# Mutations at the interface of a minibinder and an HI0074-family nucleotidyltransferase substrate binding protein

The target is a bacterial nucleotidyltransferase substrate binding protein of the HI0074 family.

Target sequence: MELDFSSLQSAIAQLEKSLKFATSEMAQQDEELFDQLRNSVIQCFEFTYELSHKMLKRYLKETSASVDAAEFDSFADLIRTGNQHGLLRSDWSRWKVYRQARNDSSHTYDKSKAEAVYRLAPDFLEEAAYLFQQLSSKC

Starting binder sequence: NKKKFTDKELKKLIKAIKKLVKSGSSGETINKAIIIMMNAEEDGEPFEDAKKKIEELIKERKKKQ

Computed backbone of the complex, before any changes:
Amino acid sequence: MELDFSSLQSAIAQLEKSLKFATSEMAQQDEELFDQLRNSVIQCFEFTYELSHKMLKRYLKETSASVDAAEFDSFADLIRTGNQHGLLRSDWSRWKVYRQARNDSSHTYDKSKAEAVYRLAPDFLEEAAYLFQQLSSKC
Amino acid sequence: NKKKFTDKELKKLIKAIKKLVKSGSSGETINKAIIIMMNAEEDGEPFEDAKKKIEELIKERKKKQ
């Protein structure tokens, strides 16, 4: 079966663009604009995280001999297996941080949570790009 | 070589985005306008085409009210 990861690739590209604009001199000179660009980064992070999680789970299910879908319902088991397959750059402790950031991304009205998610977005961009490269090379 | 928007052109697009914010547009609509601006700048889309796309979002908002 052919696996298509183009949606993840598109999400990664959009996250990268959003970070470029949010860190630009234009954003530095206009706090109102920066607030909107930061929210855009957070939304792009959310999409990229969801697609990363979905594509990782889909790949492992399609390439696994196991038919037990519950094997990948645990987030810890999903990340452990992803690392065993060489698909992930970071370990479980880092992925717990990303999961918390995903949960916080729906609370952008909370400035502290919004800033925390925004600060993690560049690191997650590298993680998602690594995952996409690994998924693409194995298919 | 891709052409970048002038400062004046960027300020006009930003003003249109801020108009969406002040009109009470959803975060999704505001993000669509931001994505239009970002993609047009990166892909070298003419300023007038990007402006039209953002103005269409503003018009769609008014028609639904």

The structures and the rankings described here were all computed; nothing was measured at the bench.

## Helix 2 beside target Q36 and S40

The first mutant carried N31Q, in the second helix of the binder. It ranked higher than the starting design and became the reference. N31 had hydrogen-bonded to target S40 and Q43 and lain against both. Q31 instead hydrogen-bonded to target Q36, at both its side chain and its backbone. Glutamine keeps the amide of asparagine on a longer side chain, which probably let it reach Q36. Elsewhere, binder L10 came to rest on target F21.

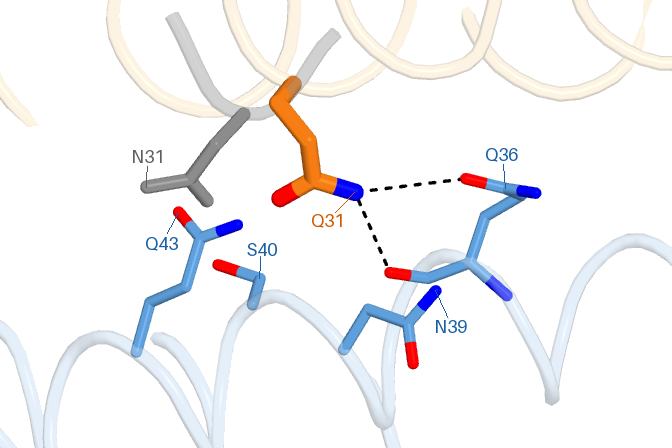
Close-up of N31Q with target residues Q36, N39, S40 and Q43; the old side chain is gray, the new one orange and the target blue. Each close-up shows one of several predicted models, with close polar atoms joined by dashes; only those that persist from model to model count as bonds in the text.

The next mutant combined I30V and I34L, both in helix 2. It ranked level with the reference, which was kept. V30 stayed against target Q36, as I30 had, while L34 exchanged the neighbourhood of target L37 and S40 for Q36. The binder also shifted in the model: I14 gained contact with target L33, but L10 left F21 and K15 left M26. All the side chains exchanged were aliphatic, which may be why the prediction hardly moved.

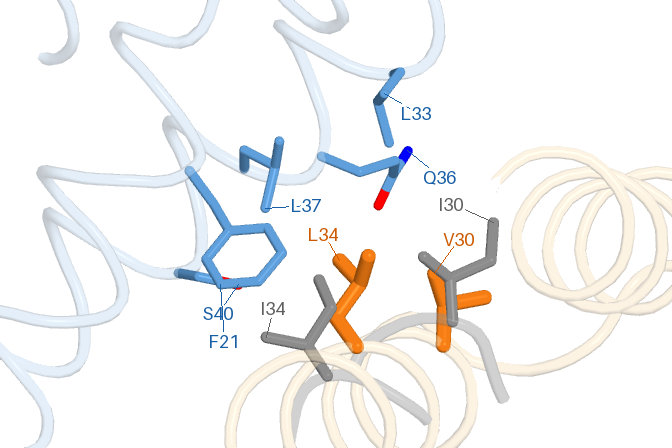
Close-up of I34L and I30V with target residues F21, L33, Q36, L37 and S40.

## Around target F21, M26 and D30

K15R in helix 1 and M38F in helix 2 were made together. The pair was predicted to weaken binding greatly, and neither mutation was carried forward. R15 held the same place against target M26 as K15. M38 had touched target Q14, K17, S18, F21 and C44; F38 kept K17, S18 and F21 but lost Q14 and C44, and binder N39 lost its hydrogen bond to Q14. The rigid phenylalanine ring may have followed this surface less well than flexible methionine, although the pair did not separate the two mutations.

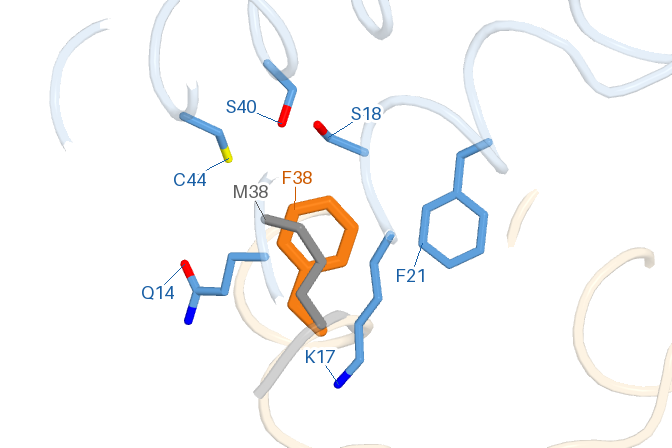
Close-up of M38F with target residues Q14, K17, S18, F21, S40 and C44.

I14F put an aromatic ring in the middle of helix 1. The mutant was predicted to bind about as well as the reference, which stood unchanged. I14 had rested on target F21 and M26; F14 kept both and added L33 and L37. Against that, binder K22 lost its salt bridge with target D30, and V21 moved off L33. The extra greasy contact was perhaps offset by these losses.

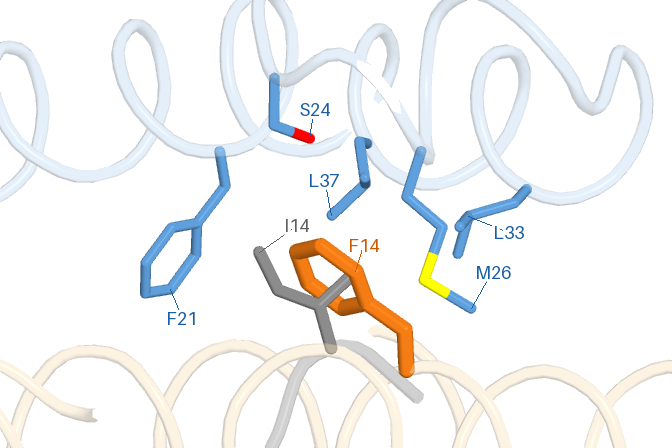
Close-up of I14F with target residues F21, S24, M26, L33 and L37.

A mutant with I14Y, K18N and K22P in helix 1 and Q31W in helix 2 came next. It ranked far lower, and the reference was retained. In the reference, K18 and K22 formed salt bridges with target D30, K22 also paired with E32, and Q31 hydrogen-bonded to Q36. The mutant's placement on the target could not be trusted, so its new contacts cannot be described. Proline tends to break helices, so K22P is one plausible source of trouble, but four mutations arrived together and the blame cannot be assigned.

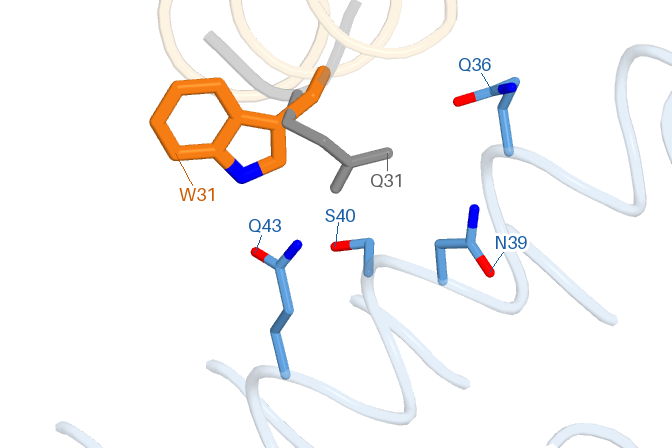
Q31W, with the variant laid onto the earlier design's pose, beside target residues Q36, N39, S40 and Q43.

## Along helix 2, from target L37 to K17

I34R was tested alone, replacing an aliphatic residue of helix 2 with a charged one. The modelled interface deteriorated severely, and I34 stayed in the reference. I34 had sat against target L37 and S40. With arginine there, no dependable arrangement of the complex emerged. A likely reason is that a long, positively charged side chain is a poor neighbour for greasy L37.

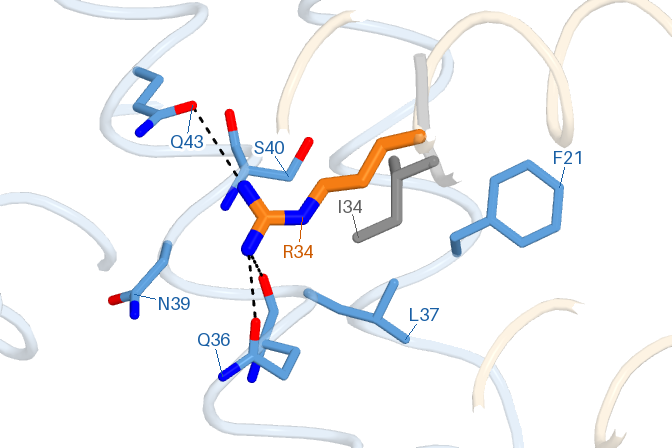
Close-up of I34R with target residues F21, Q36, L37, N39, S40 and Q43.

Another mutant joined I17Y and K18I in helix 1 to Q31L and I34M in helix 2. It was predicted to bind much worse, so the reference remained in place. Before the change, I17 made slight contact with target L33, K18 paired with D30, Q31 hydrogen-bonded to Q36, and I34 lay on L37 and S40. The modelled pose of the mutant was too uncertain to show what replaced them. Neither K18I nor Q31L can keep the polar bonds of the residue it replaced, which may have contributed, but no single mutation can be held responsible.

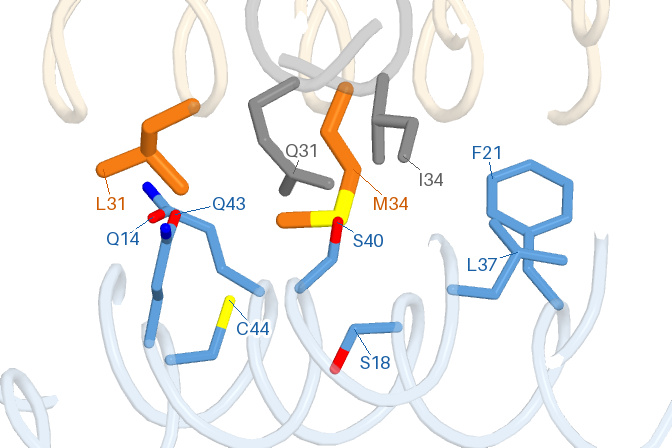
Close-up of I34M and Q31L with target residues Q14, S18, F21, L37, S40, Q43 and C44.

M38W and E42L were introduced together near the end of helix 2. The mutant ranked far below the reference and was dropped. M38 had nestled among target Q14, K17, S18, F21 and C44, while E42 formed a salt bridge with target K17. No reliable placement was predicted for the mutant. Tryptophan is much bulkier than methionine and may not have fitted among those residues; the part played by E42L remains unresolved.

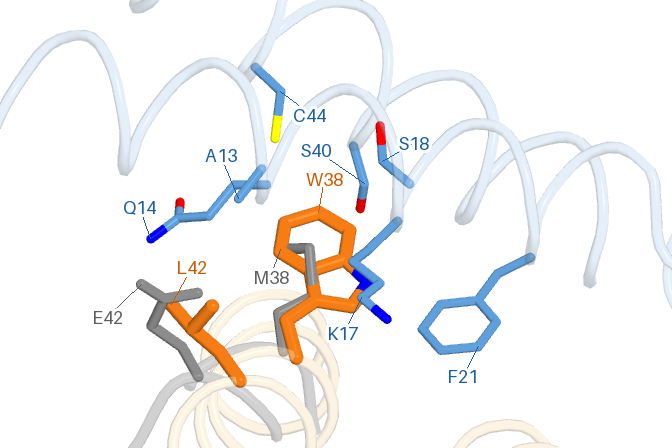
Close-up of M38W and E42L with target residues A13, Q14, K17, S18, F21, S40 and C44.

M38F was then made by itself. It was predicted to impair binding strongly, and M38 was kept. The contacts at risk were the same ones, with target Q14, K17, S18, F21 and C44, and this time the complex was not modelled with any certainty. Because K15 was untouched, the result showed that M38F was enough to cause a large predicted loss. It fits the idea that a rigid aromatic ring is poorly accommodated here.

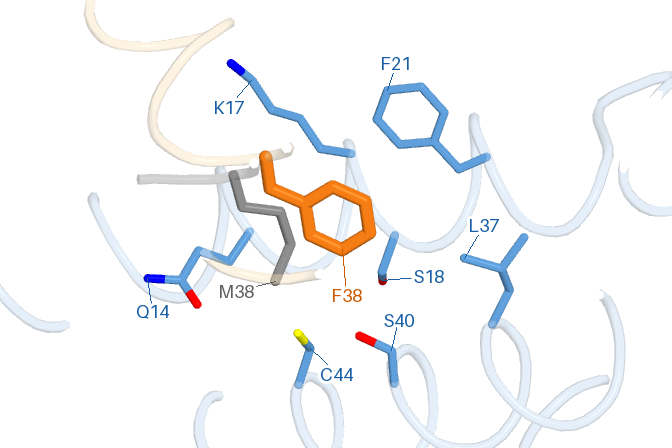
Close-up of M38F with target residues Q14, K17, S18, F21, L37, S40 and C44.

The following mutant held G27S, I30V and E42N in helix 2, and P46S in the loop beyond it. The modelled interface improved, and all four mutations entered the reference. S27 hydrogen-bonded to target Q36, where G27 had made only marginal contact. V30 stayed on Q36 as I30 had. N42 gave up the salt bridge with target K17 but still lay against it, and residue 46 had no steady contact before or after. The hydroxyl of serine, absent from glycine, offers a possible reason for the gain, though the mutations were not tested apart.

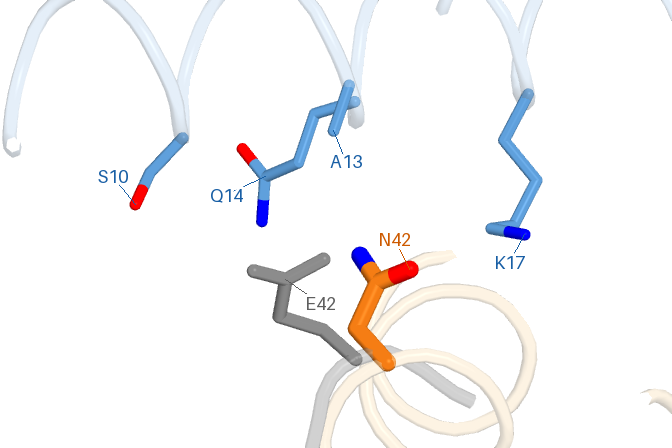
Close-up of E42N with target residues S10, A13, Q14 and K17.

## Target Q36, D30 and the lysines K17 and K20

Q31H changed the same helix 2 position as the first mutant. It ranked far lower, and Q31 was retained. The glutamine had hydrogen-bonded to the side chain and backbone of target Q36 and rested on S40; the histidine hydrogen-bonded to Q43 and lay against it. Histidine can form hydrogen bonds too, so a change of partner alone may not account for so large a fall, and the contacts leave it partly unexplained.

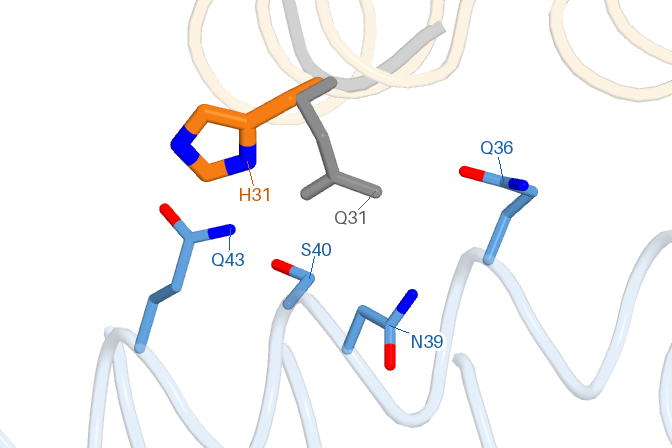
Close-up of Q31H with target residues Q36, N39, S40 and Q43.

K18A in helix 1 was combined with S27N, M37L and E41A in helix 2. This mutant was predicted to bind far worse, and none of its changes was adopted. N27 kept the hydrogen bond to target Q36, and L37 stayed on F21 as M37 had. The charged contacts suffered: K18 lost its salt bridge with target D30, E41 lost its own with K17, and unmutated K22 let go of D30 and E32. Fewer opposite-charge pairs probably weakened the modelled interface, but the separate contributions are unknown.

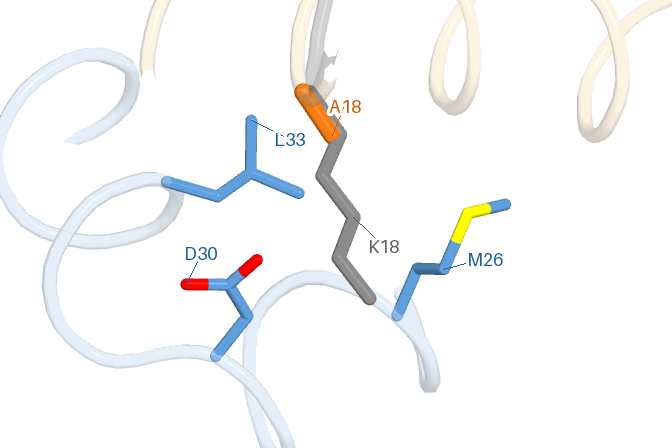
Close-up of K18A with target residues M26, D30 and L33.

L10E in helix 1 and M38I in helix 2 formed the next pair. The mutant ranked higher, and both mutations were carried into the reference. L10 had lain on target F21; E10 kept that contact and added salt bridges with target K17 and K20. I38 stayed on S18 and F21, gaining Q14 while giving up K17 and C44. Placing a negative charge beside two lysines is a likely source of improvement, though M38I was not tested alone.

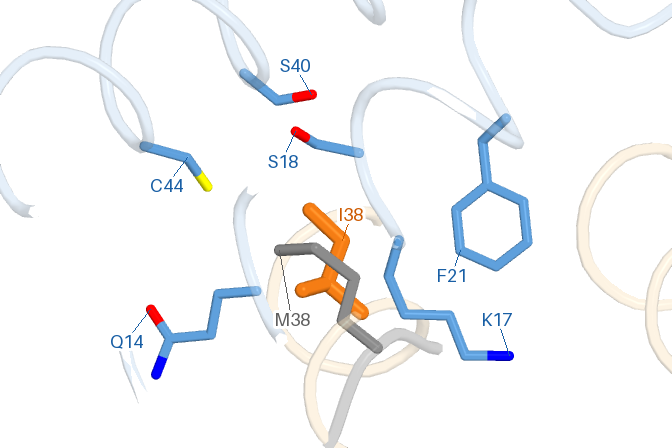
Close-up of M38I with target residues Q14, K17, S18, F21, S40 and C44.

E41A, a single mutation in helix 2, followed. It was predicted to weaken binding, and E41 was kept. The glutamate had formed a salt bridge with target K17; the alanine merely lay against that lysine. Nearby N42 gained a hydrogen bond to the backbone of target A13, which evidently did not make up the difference. The loss of a charge opposite K17 is the simplest explanation.

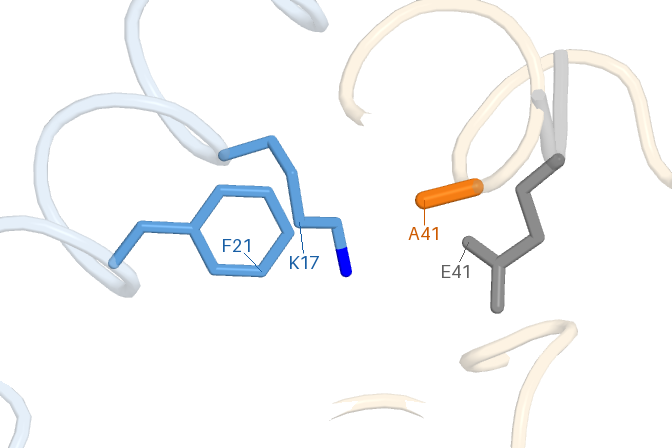
Close-up of E41A with target residues K17 and F21.

## Along helix 1, towards target L33

K12E reversed a charge in helix 1. The prediction was essentially unchanged, and the reference kept its lysine. Neither K12 nor E12 had a steady contact with the target, which probably explains the small effect. One hydrogen bond, from binder Q31 to target Q43, disappeared without a noticeable penalty.

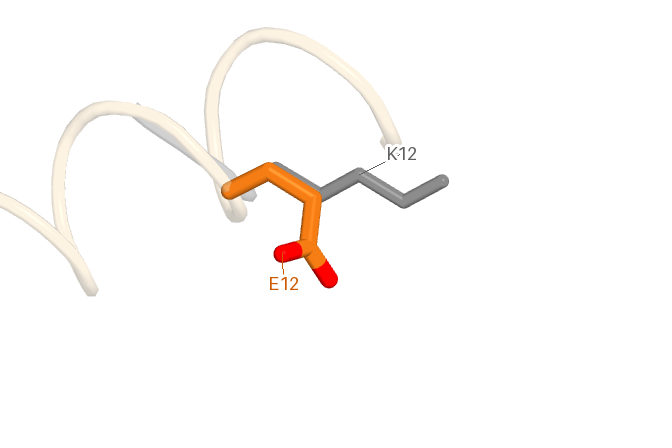
Close-up of K12E; no target residue is close enough to be drawn.

I14V in helix 1 was paired with Q31E in helix 2. The mutant ranked about equal to the reference, which was not replaced. V14 stayed against target F21 and M26, as expected of a slightly smaller aliphatic residue. E31, however, lost the hydrogen bonds to Q36 and Q43 and kept only a faint contact with Q43, while S27 lost its bond to Q36. The contacts do not explain why this cost so little. They also caution against blaming the Q31H result simply on lost bonds to Q36.

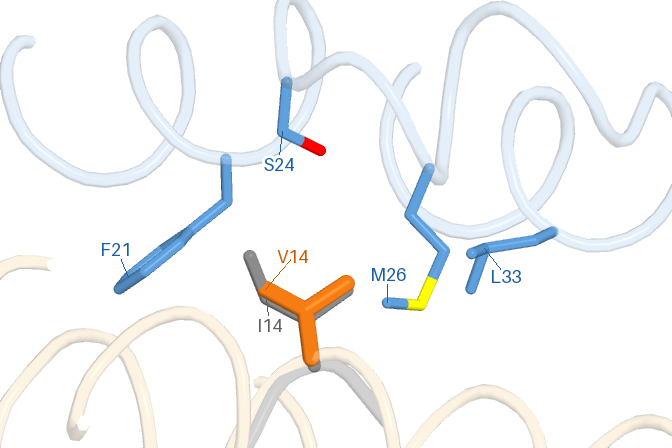
Close-up of I14V with target residues F21, S24, M26 and L33.

E10I, K18A and V21I in helix 1 were joined by N39A in helix 2. The modelled interface deteriorated sharply, and the mutant was set aside. I10 still touched target K20 and F21 but could not form the salt bridges E10 had made with K17 and K20. A18 kept only a trace of contact with L33, and K22 again lost D30 and E32. I21 spread over E32, L33 and Q36, whereas N39 had contributed little beforehand. The lost charge pairs probably outweighed the added greasy contact, although the mutations cannot be ranked by blame.

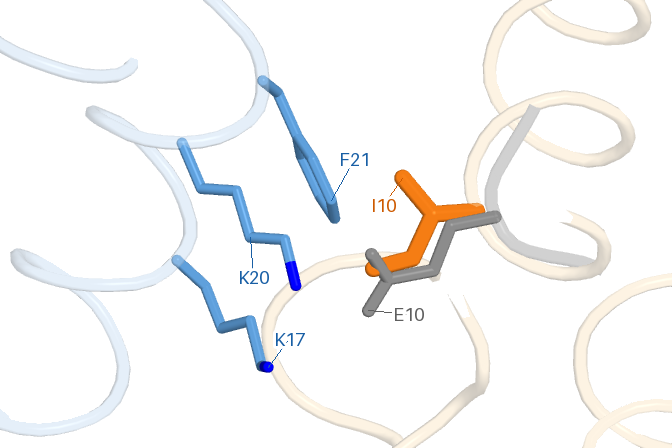
Close-up of E10I with target residues K17, K20 and F21.

I17W placed a large aromatic residue in helix 1. Alone, it was predicted to impair binding severely, and I17 remained. I17 had rested on target L33; W17 turned to F21 instead, and neighbouring K18 lost its own contact with L33. Tryptophan was probably too large for the space isoleucine had filled.

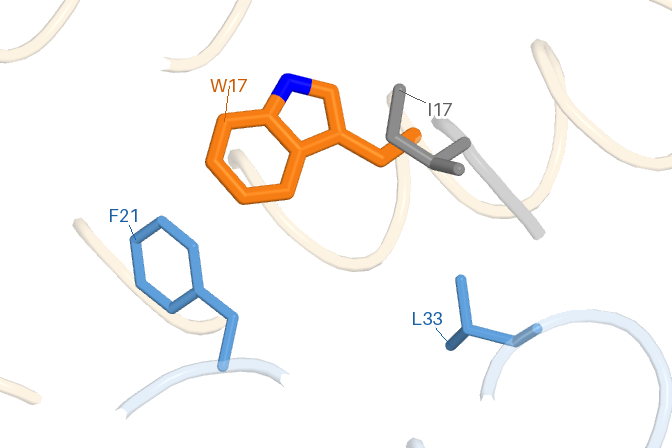
Close-up of I17W with target residues F21 and L33.

The best design overall was therefore the reference established by L10E and M38I. It also carried N31Q, G27S, I30V, E42N and P46S, and was predicted to bind far better than the starting design.

Final binder sequence: NKKKFTDKEEKKLIKAIKKLVKSGSSSETVQKAIIIMINAENDGESFEDAKKKIEELIKERKKKQ

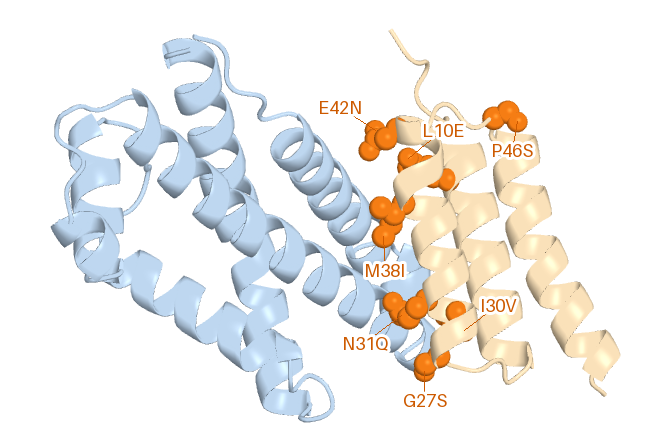
The whole final complex, with the target in pale blue, the binder in pale orange and the side chains that differ from the start as orange spheres.

## What this target wants from a binder

The predictions favor two binder helices that set aliphatic side chains against the target's greasy patches and charged ones against its charged residues. In helix 1, I14 faces target F21 and M26, and I17 faces L33. Position 14 tolerated phenylalanine, and valine in a pair, but tryptophan at 17 was heavily penalized. In helix 2, I34 lies near Q36 and L37, where arginine fared very badly. M37 covers F21, and I38 meets Q14, S18 and F21. Position 38 accepted methionine or isoleucine, whereas phenylalanine alone brought a large predicted loss.

Acidic side chains suit target K17 and K20. E41 has the clearest support, since alanine alone was worse there; E10 looks favorable, but was always changed alongside other residues. Basic K22 suits target D30 and E32. K18 lies on M26 and L33, near D30, and every mutant that replaced it ranked far lower, always with other changes present.

Beside target Q36, glutamine at position 31 was preferred to asparagine and strongly preferred to histidine. Glutamate was tolerated in a pair, so hydrogen bonding there is not the whole story. S27 adds a plausible polar contact with Q36, though its own effect was never isolated. The predictions advise against bulky aromatics at 17 and 38, charge at 34, and the loss of E41, while position 12, away from the contact surface, appears free to vary.